Client: The target is the bacterial PTS ascorbate transporter subunit IIB: MKILTVCGLGMGSSLILKMNVEAVLKQHGIQASVEHMDVSSAASANADVVITNAELVDNLKHLSCPVVVVNNYIDNAEITAALTQAKILPAGEPS

The starting antibody Fv, numbered sequentially along each chain, is: VH: QVQLVQSGAEVKKPGSSVKVSCKASGGLYKYLNISWVRQAPGQGLEWMGGIIVIVGEANYAQKFQGRVTITADESSAYMELSSLRSEDTAVYYCATGPLYTSIEAFQYWGQGTLVTVSS VL: DIQMTQSPSTLSASVGDRVTITCRASQNIIFFLAWYQQKPGKAPNLLIYKASTLQTGVPSRFSGSGSGTEFTLTISSLQPDDLATYYCQQDSEIKTFGQGTKVEVK

The two are predicted to dock like this:
Amino acid sequence: MKILTVCGLGMGSSLILKMNVEAVLKQHGIQASVEHMDVSSAASANADVVITNAELVDNLKHLSCPVVVVNNYIDNAEITAALTQAKILPAGEPS
Amino acid sequence: QVQLVQSGAEVKKPGSSVKVSCKASGGLYKYLNISWVRQAPGQGLEWMGGIIVIVGEANYAQKFQGRVTITADESSAYMELSSLRSEDTAVYYCATGPLYTSIEAFQYWGQGTLVTVSS
Amino acid sequence: DIQMTQSPSTLSASVGDRVTITCRASQNIIFFLAWYQQKPGKAPNLLIYKASTLQTGVPSRFSGSGSGTEFTLTISSLQPDDLATYYCQQDSEIKTFGQGTKVEVK
């Protein structure tokens, strides 16, 4: 399982999102590889799921994998919901 | 709401160095990308470089690579410019935006620090 | 580094005029462009980020548009408080500013 975080033309915000996605996965005992990229590098990347912000979805829609949205990169509830939508976390898990 | 407060004006001789500080308060400091932007008298804005506080890694504009060093501690970022020349006379700003929002712009600015390089 | 070219360099307009400033990037920056206003002796203020989103507290007479390489800042009805220099800025890893546009009143 490979997850990409993509937030802008630089790598700083996608790194913050990566760190918090890793923390949420660890809290749930889920094994996955999380990598951060800028949007230009992500255009040719292979991943099982991409996590991005709402404004970048259209720039990533050419990818064959699911693209899910997180807008507040330090909100663990939003990250958990996105990982559940991507079927990385099981539906109906305890809140 | 981040506030950035910079150190005071400096007068320097050519060939010396200057170190300007930028104290950040409010917000989540570790998630800031703090940049340095200078403006020579009557001229435009020029980005010099920045640092992502949580990682401690800096990046630099090509023009300043080798002369500028940007660092951060638990509350402040610093910009040191070496081998000063008269064309380095400028106001130096620190500026930032939080990395955890999707703004991707300099939302907060320091008050500026005048550095004068004269013989 | 990505080059940002603003036009015009100086603009003279009357109160109430529609003012347009353009900014061109040397390569595709999608919508990662910000606009700043700077008055003499002051730090710049963020007006617009992500090409078209107004920063909180910015008057609605300011608007931004464009994507890719061509971007526009518009002031729908110039006010005396809008006399300033305006800068565009692209927000890749290595940031760059346009050279600025000074807006003056006749």
């Amino acid at each position: 399982m490979k997850i990409l975080t993509v937030c802008g033309l630089g790598m700083g915000s996608s790194l913050i999102l990566k760190m918090n996605v890793e923390a949420v996965l660890k809290q749930h005992g889920i094994q996955a590889s999380v990598e951060h990229m800028d949007v230009s590098s992500a255009a040719s990347a292979n991943a099982d799921v991409v996590i991005t912000n709402a404004e970048l979805v259209d720039n990533l829609k050419h990818l064959s994998c699911p693209v899910v949205v997180v807008n507040n990169y330090i909100d663990n509830a939003e990250i958990t919901a996105a990982l559940t939508q991507a079927k990385i976390l099981p539906a109906g898990e305890p809140s | 709401q981040v506030q950035l407060v910079q150190s005071g004006a400096e007068v320097k001789k050519p060939g010396s160095s200057v170190k300007v500080s930028c104290k950040a308060s409010g917000g989540l400091y570790k998630y800031l990308n703090i940049s340095w932007v200078r403006q020579a008298p009557g001229q435009g804005l020029e980005w010099m470089g920045g640092i992502i506080v949580i990682v401690g890694e800096a990046n630099y504009a090509q023009k300043f690579q080798g002369r500028v060093t940007i660092t951060a501690d638990e509350s402040s970022a610093y910009m040191e410019l070496s081998s000063l020349r008269s064309e380095d006379t400028a106001v130096y700003y620190c500026a930032t935006g939080p990395l955890y929002t999707s703004i991707e712009a300099f939302q907060y600015w320091g008050q500026g620090t005048l550095v004068t390089v004269s013989s | 580094d990505i080059q940002m070219t603003q036009s015009p360099s100086t603009l003279s307009a009357s109160v109430g005029d529609r003012v347009t400033i353009t900014c061109r990037a040397s390569q595709n920056i999608i919508f990662f462009l910000a606009w700043y206003q700077q008055k003499p002796g002051k730090a710049p203020n963020l007006l617009i980020y992500k090409a078209s989103t107004l920063q909180t507290g910015v008057p609605s007479r300011f608007s931004g548009s464009g994507s890719g390489t061509e971007f526009t800042l518009t002031i729908s009805s110039l006010q005396p408080d809008d006399l300033a220099t305006y800068y565009c800025q692209q927000d890749s890893e290595i940031k760059t500013f346009g050279q600025g546009t000074k807006v003056e009143v006749k």

Consultant: All structures and effects here are computed, by comparing predicted interfaces, rather than measured.

Client: What does VH Gly97→Tyr do?

Consultant: The predicted effect is positive, and this candidate becomes the template. Neither residue at this CDR-H3 position holds a steady contact with the target, so contacts don't explain the gain. Replacing flexible glycine may steady the loop.

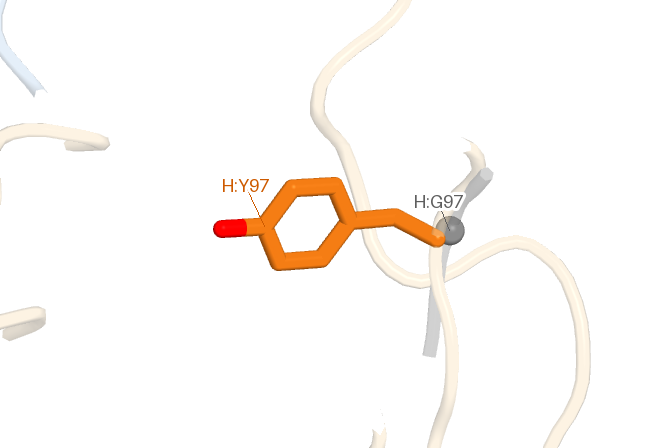
VH Gly97→Tyr, with the old side chain gray and the new one orange; target residues, blue in close-ups, are too distant to appear. The close-ups each come from a single predicted structure, whose polar contacts are dashed; the text counts only contacts that most of the models share.

Client: And VH Thr101→Ile, in the same loop?

Consultant: Its predicted effect is positive, so Ile101 joins the template. Threonine grazes target Ser13, Asn71 and Tyr73; isoleucine also brushes Asn72, and VL Lys50 gains packing against target Glu55. A slightly larger, nonpolar side chain may fit this edge better.

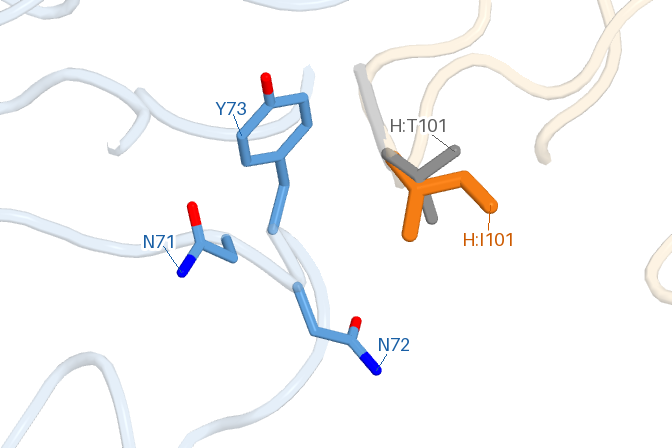
VH Thr101→Ile beside target Asn71, Asn72 and Tyr73.

Client: What about VH Glu57→Tyr?

Consultant: The predicted effect is neutral, and the template stays. This CDR-H2 glutamate only skims target Leu15, and tyrosine finds no lasting contact, so little seems at stake.

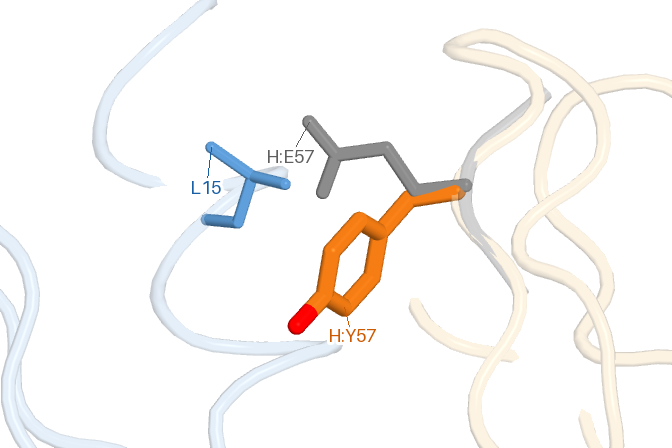
VH Glu57→Tyr with target Leu15.

Client: How does VH Ile101→His fare?

Consultant: It has a negative predicted effect, so Ile101 stays. Histidine still grazes target Ser13, Asn71 and Tyr73 but loses Asn72, and a new hydrogen bond from VH Ser102 to target Glu55 doesn't compensate. Both polar residues, threonine and histidine, miss Asn72, which may explain isoleucine's advantage.

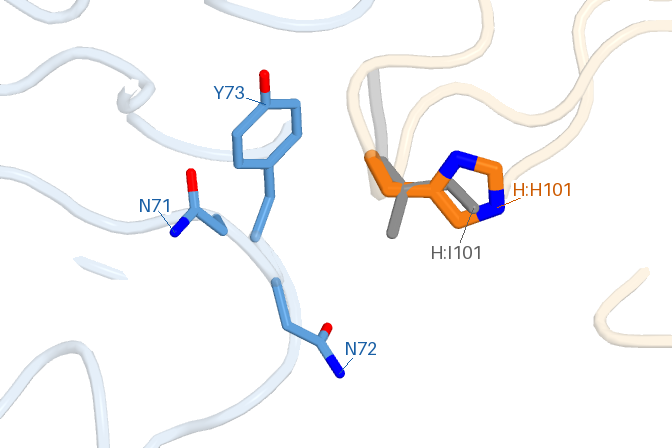
VH Ile101→His beside target Asn71, Asn72 and Tyr73.

Client: Suppose we take VH Glu57→Lys.

Consultant: The prediction is essentially unchanged, and the swap isn't kept. The faint touch on target Leu15 disappears with nothing replacing it. Since even reversing the charge makes no difference, this position probably lies outside the working interface.

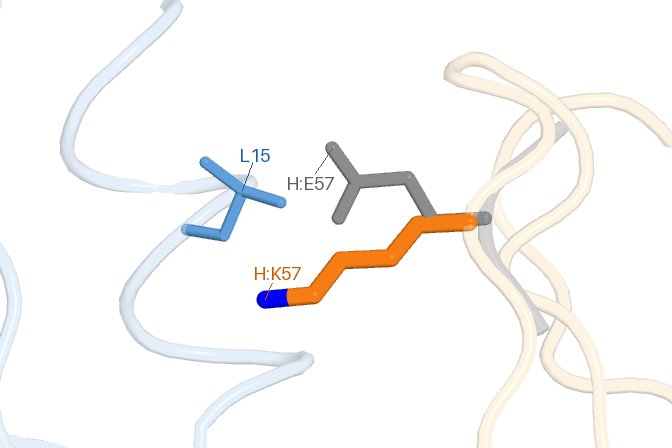
VH Glu57→Lys with target Leu15.

Client: What happens with VH Tyr31→Lys and VL Lys50→Pro together?

Consultant: The predicted effect is strongly negative, and the template stands. There, Tyr31 in CDR-H1 lies against target Ile16 and Ile74, while Lys50 in CDR-L2 forms a salt bridge with target Glu55. The candidate cannot be placed reliably on the target, so its contacts are unknown. Losing either the ring or the charge could matter.

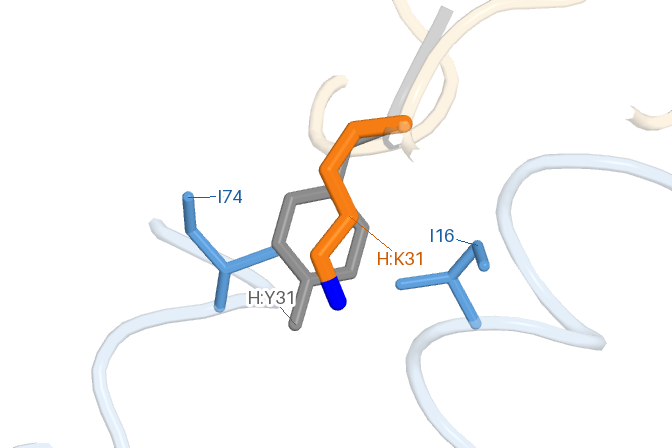
VH Tyr31→Lys with target Ile16 and Ile74.

Client: And VL Ile29→Val?

Consultant: This is neutral in the prediction, so the template keeps isoleucine. Both side chains rest against target Leu9 from CDR-L1. Valine is one carbon smaller but still branched and hydrophobic, which appears sufficient.

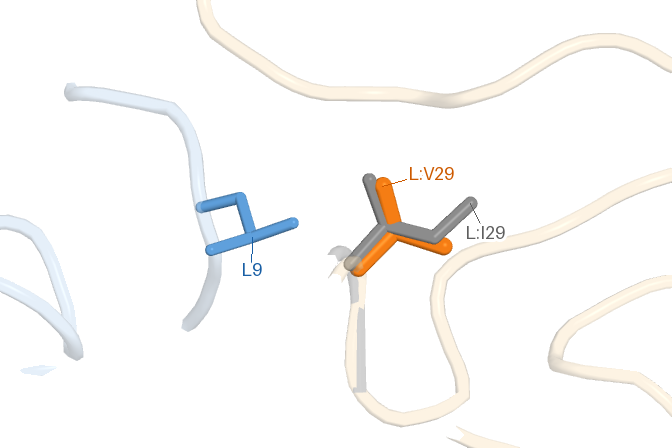
VL Ile29→Val against target Leu9.

Client: What comes of VL Lys50→Tyr?

Consultant: The predicted effect is sharply negative, and Lys50 stays. Tyrosine still lies against target Glu55 but, being uncharged, cannot form the salt bridge. Elsewhere, VH Ser102 gains packing on target Asn53 while VL Glu93 loses it on target Met11. The likeliest reading is that Glu55 needs a positive partner.

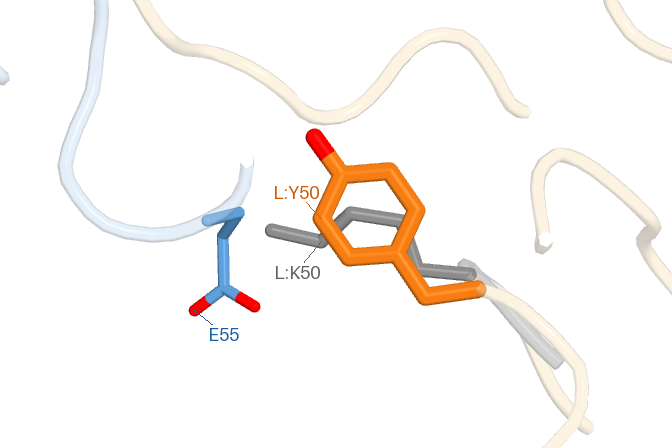
VL Lys50→Tyr beside target Glu55.

Client: How about VH Ile101→Thr with VH Glu104→Tyr?

Consultant: Together their predicted effect is negative, so neither is kept. In CDR-H3, Glu104 only grazes target Cys7 and Ser13, whereas tyrosine packs against Cys7 and hydrogen-bonds to its backbone and to target Asn53. Thr101, however, gives up target Asn72. That undoes an earlier gain and may account for the decline, leaving tyrosine's own effect unclear.

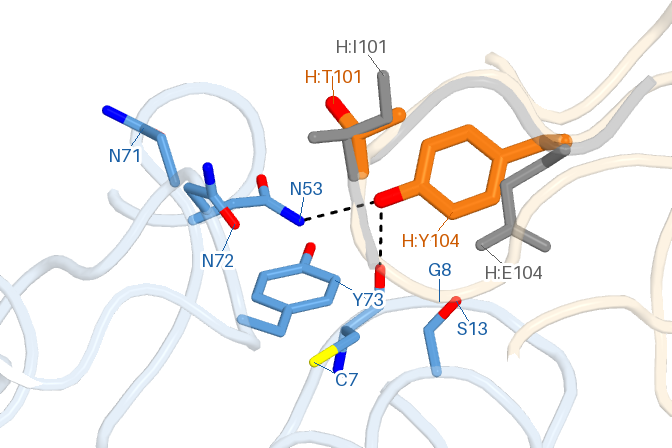
VH Ile101→Thr and Glu104→Tyr among target Cys7, Gly8, Ser13, Asn53, Asn71, Asn72 and Tyr73.

Client: What of VH Asn33→Glu with VH Pro98→Glu?

Consultant: The pair has no appreciable predicted effect, and the template is unchanged. Asn33 in CDR-H1 has no stable contact, and Pro98 in CDR-H3 just skims target Ser13. Neither glutamate engages the target, which may be why two added charges are tolerated.

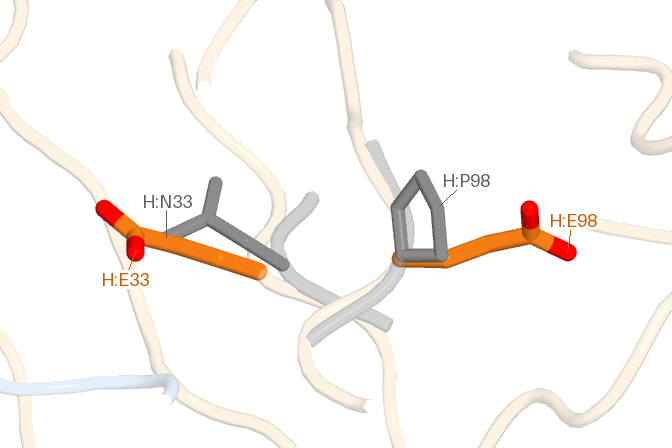
VH Asn33→Glu and Pro98→Glu, with no target residue near enough to draw.

Client: And VH Tyr31→Gln plus VH Leu99→Phe?

Consultant: The predicted effect is heavily negative, so both are dropped. In the template, Tyr31 covers target Ile16 and Ile74, while Leu99 in CDR-H3 nestles against target Gly12, Ser13 and Ile16, its backbone hydrogen-bonding to Ser13. No dependable binding arrangement emerges for the candidate. Glutamine may be too polar or phenylalanine too bulky; the pair can't tell us which.

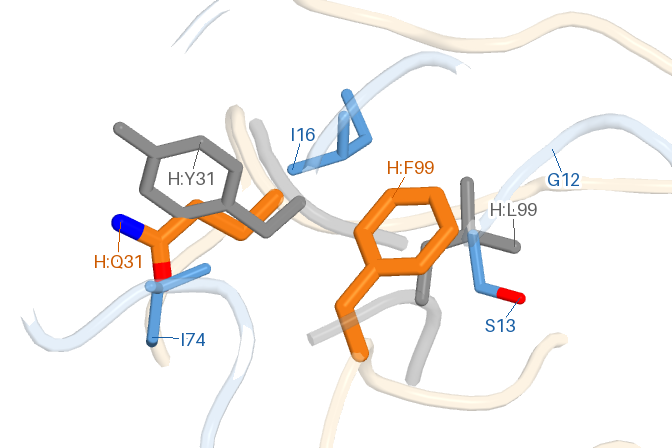
VH Tyr31→Gln and Leu99→Phe with target Gly12, Ser13, Ile16 and Ile74.

Client: What do VH Tyr31→Trp and VH Tyr97→Arg give?

Consultant: A positive predicted effect, and both enter the template. Tryptophan keeps tyrosine's contacts with target Ile16 and Ile74, offering these hydrophobic residues a broader ring. Arginine hydrogen-bonds to target Ser13, where Tyr97 had no steady partner. Either swap, or both, could be responsible.

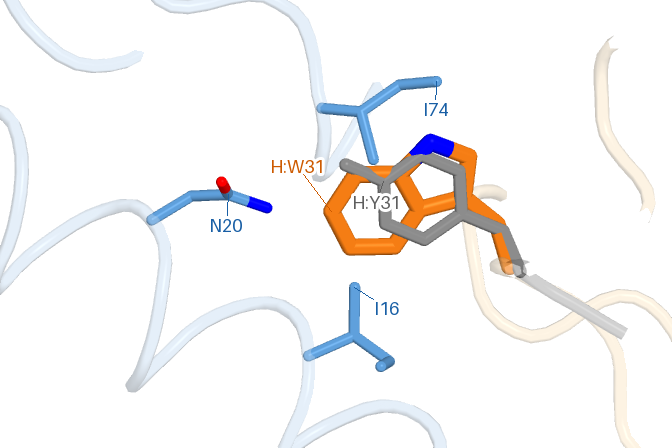
VH Tyr31→Trp with target Ile16, Asn20 and Ile74.

Client: How does VL Phe32→Trp turn out?

Consultant: Here the predicted effect is negative, and Phe32 remains. Both rings sit in CDR-L1 against target Gly8, Leu9 and Leu56, and tryptophan also reaches target Val39. But VL Phe31 loses Leu56, and VH Ile101 no longer packs against target Asn72. The extra bulk may shift the antibody out of a snug fit.

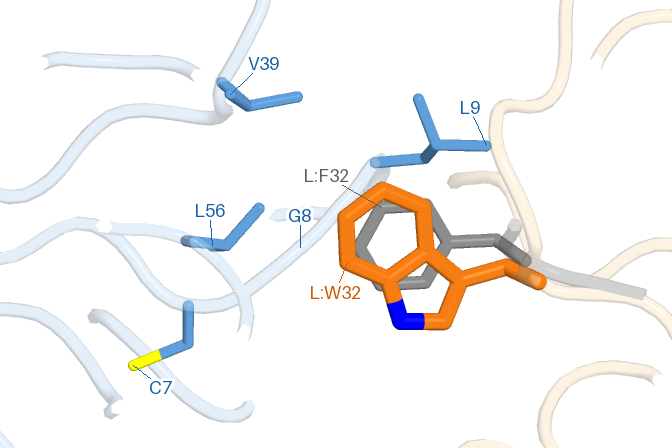
VL Phe32→Trp among target Cys7, Gly8, Leu9, Val39 and Leu56.

Client: What about VH Ile101→Pro?

Consultant: The predicted effect is negative and large, so the template holds. Proline loses isoleucine's packing on target Asn72, which VH Tyr100 picks up. Three hydrogen bonds vanish: from VH Arg97 and the VH Leu99 backbone to target Ser13, and between the backbones of Tyr100 and target Tyr73. Proline's constrained backbone probably reshapes CDR-H3.

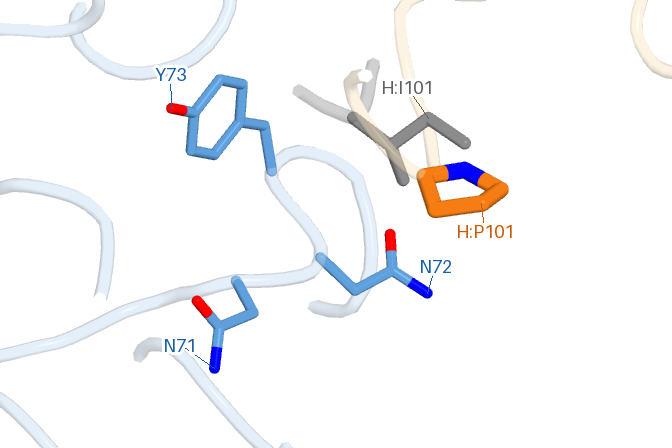
VH Ile101→Pro beside target Asn71, Asn72 and Tyr73.

Client: And VL Ile29→Ser?

Consultant: That has a strongly negative predicted effect and isn't kept. Serine loses contact with target Leu9, although VL Ile30 now touches that leucine. VH Val55 also loses target Met19, and both Arg97's hydrogen bond and Leu99's packing with target Ser13 disappear. Since valine is tolerated, serine is probably too small and polar to anchor this side.

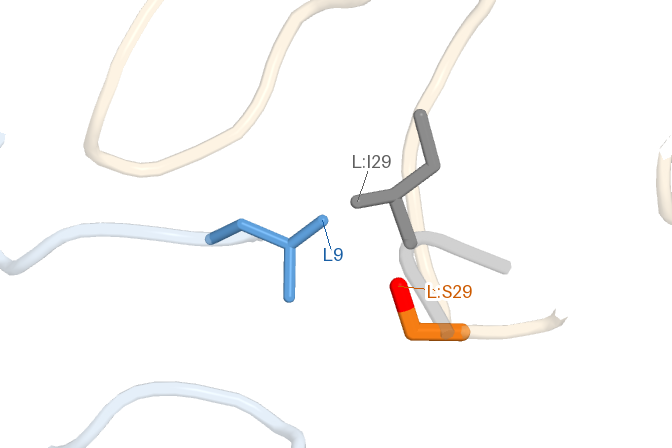
VL Ile29→Ser with target Leu9.

Client: Which design is best overall?

Consultant: The template carrying VH Tyr31→Trp, Gly97→Arg and Thr101→Ile. Its predicted effect relative to the start is strongly positive, and its interface is modelled with confidence: VH: QVQLVQSGAEVKKPGSSVKVSCKASGGLYKWLNISWVRQAPGQGLEWMGGIIVIVGEANYAQKFQGRVTITADESSAYMELSSLRSEDTAVYYCATRPLYISIEAFQYWGQGTLVTVSS VL: DIQMTQSPSTLSASVGDRVTITCRASQNIIFFLAWYQQKPGKAPNLLIYKASTLQTGVPSRFSGSGSGTEFTLTISSLQPDDLATYYCQQDSEIKTFGQGTKVEVK

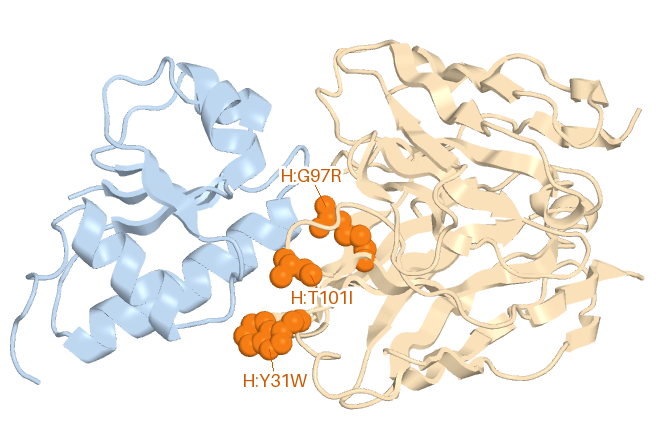
The final complex, with the target pale blue, the binder pale orange and the changed side chains as orange spheres.

Client: So what does this target want from a binder?

Consultant: The predictions favor hydrophobic cover on two patches. Around target Leu9 and Leu56, that means isoleucine or valine at VL 29 and phenylalanine rather than tryptophan at VL 32. Around target Ile16 and Ile74, the better designs have an aromatic ring at VH 31 and leucine at VH 99, though neither position is varied alone.

They also favor positively charged VL Lys50 opposite target Glu55, and VH Ile101 against target Asn72. CDR-H3 does best in a shape that preserves its backbone hydrogen bonds to target Ser13 and Tyr73, with VH Arg97 possibly helping at Ser13.

They count against proline, histidine or threonine at VH 101, serine at VL 29 and losing the charge at VL 50. The swaps at VH 33, 57 and 98 appear to offer little.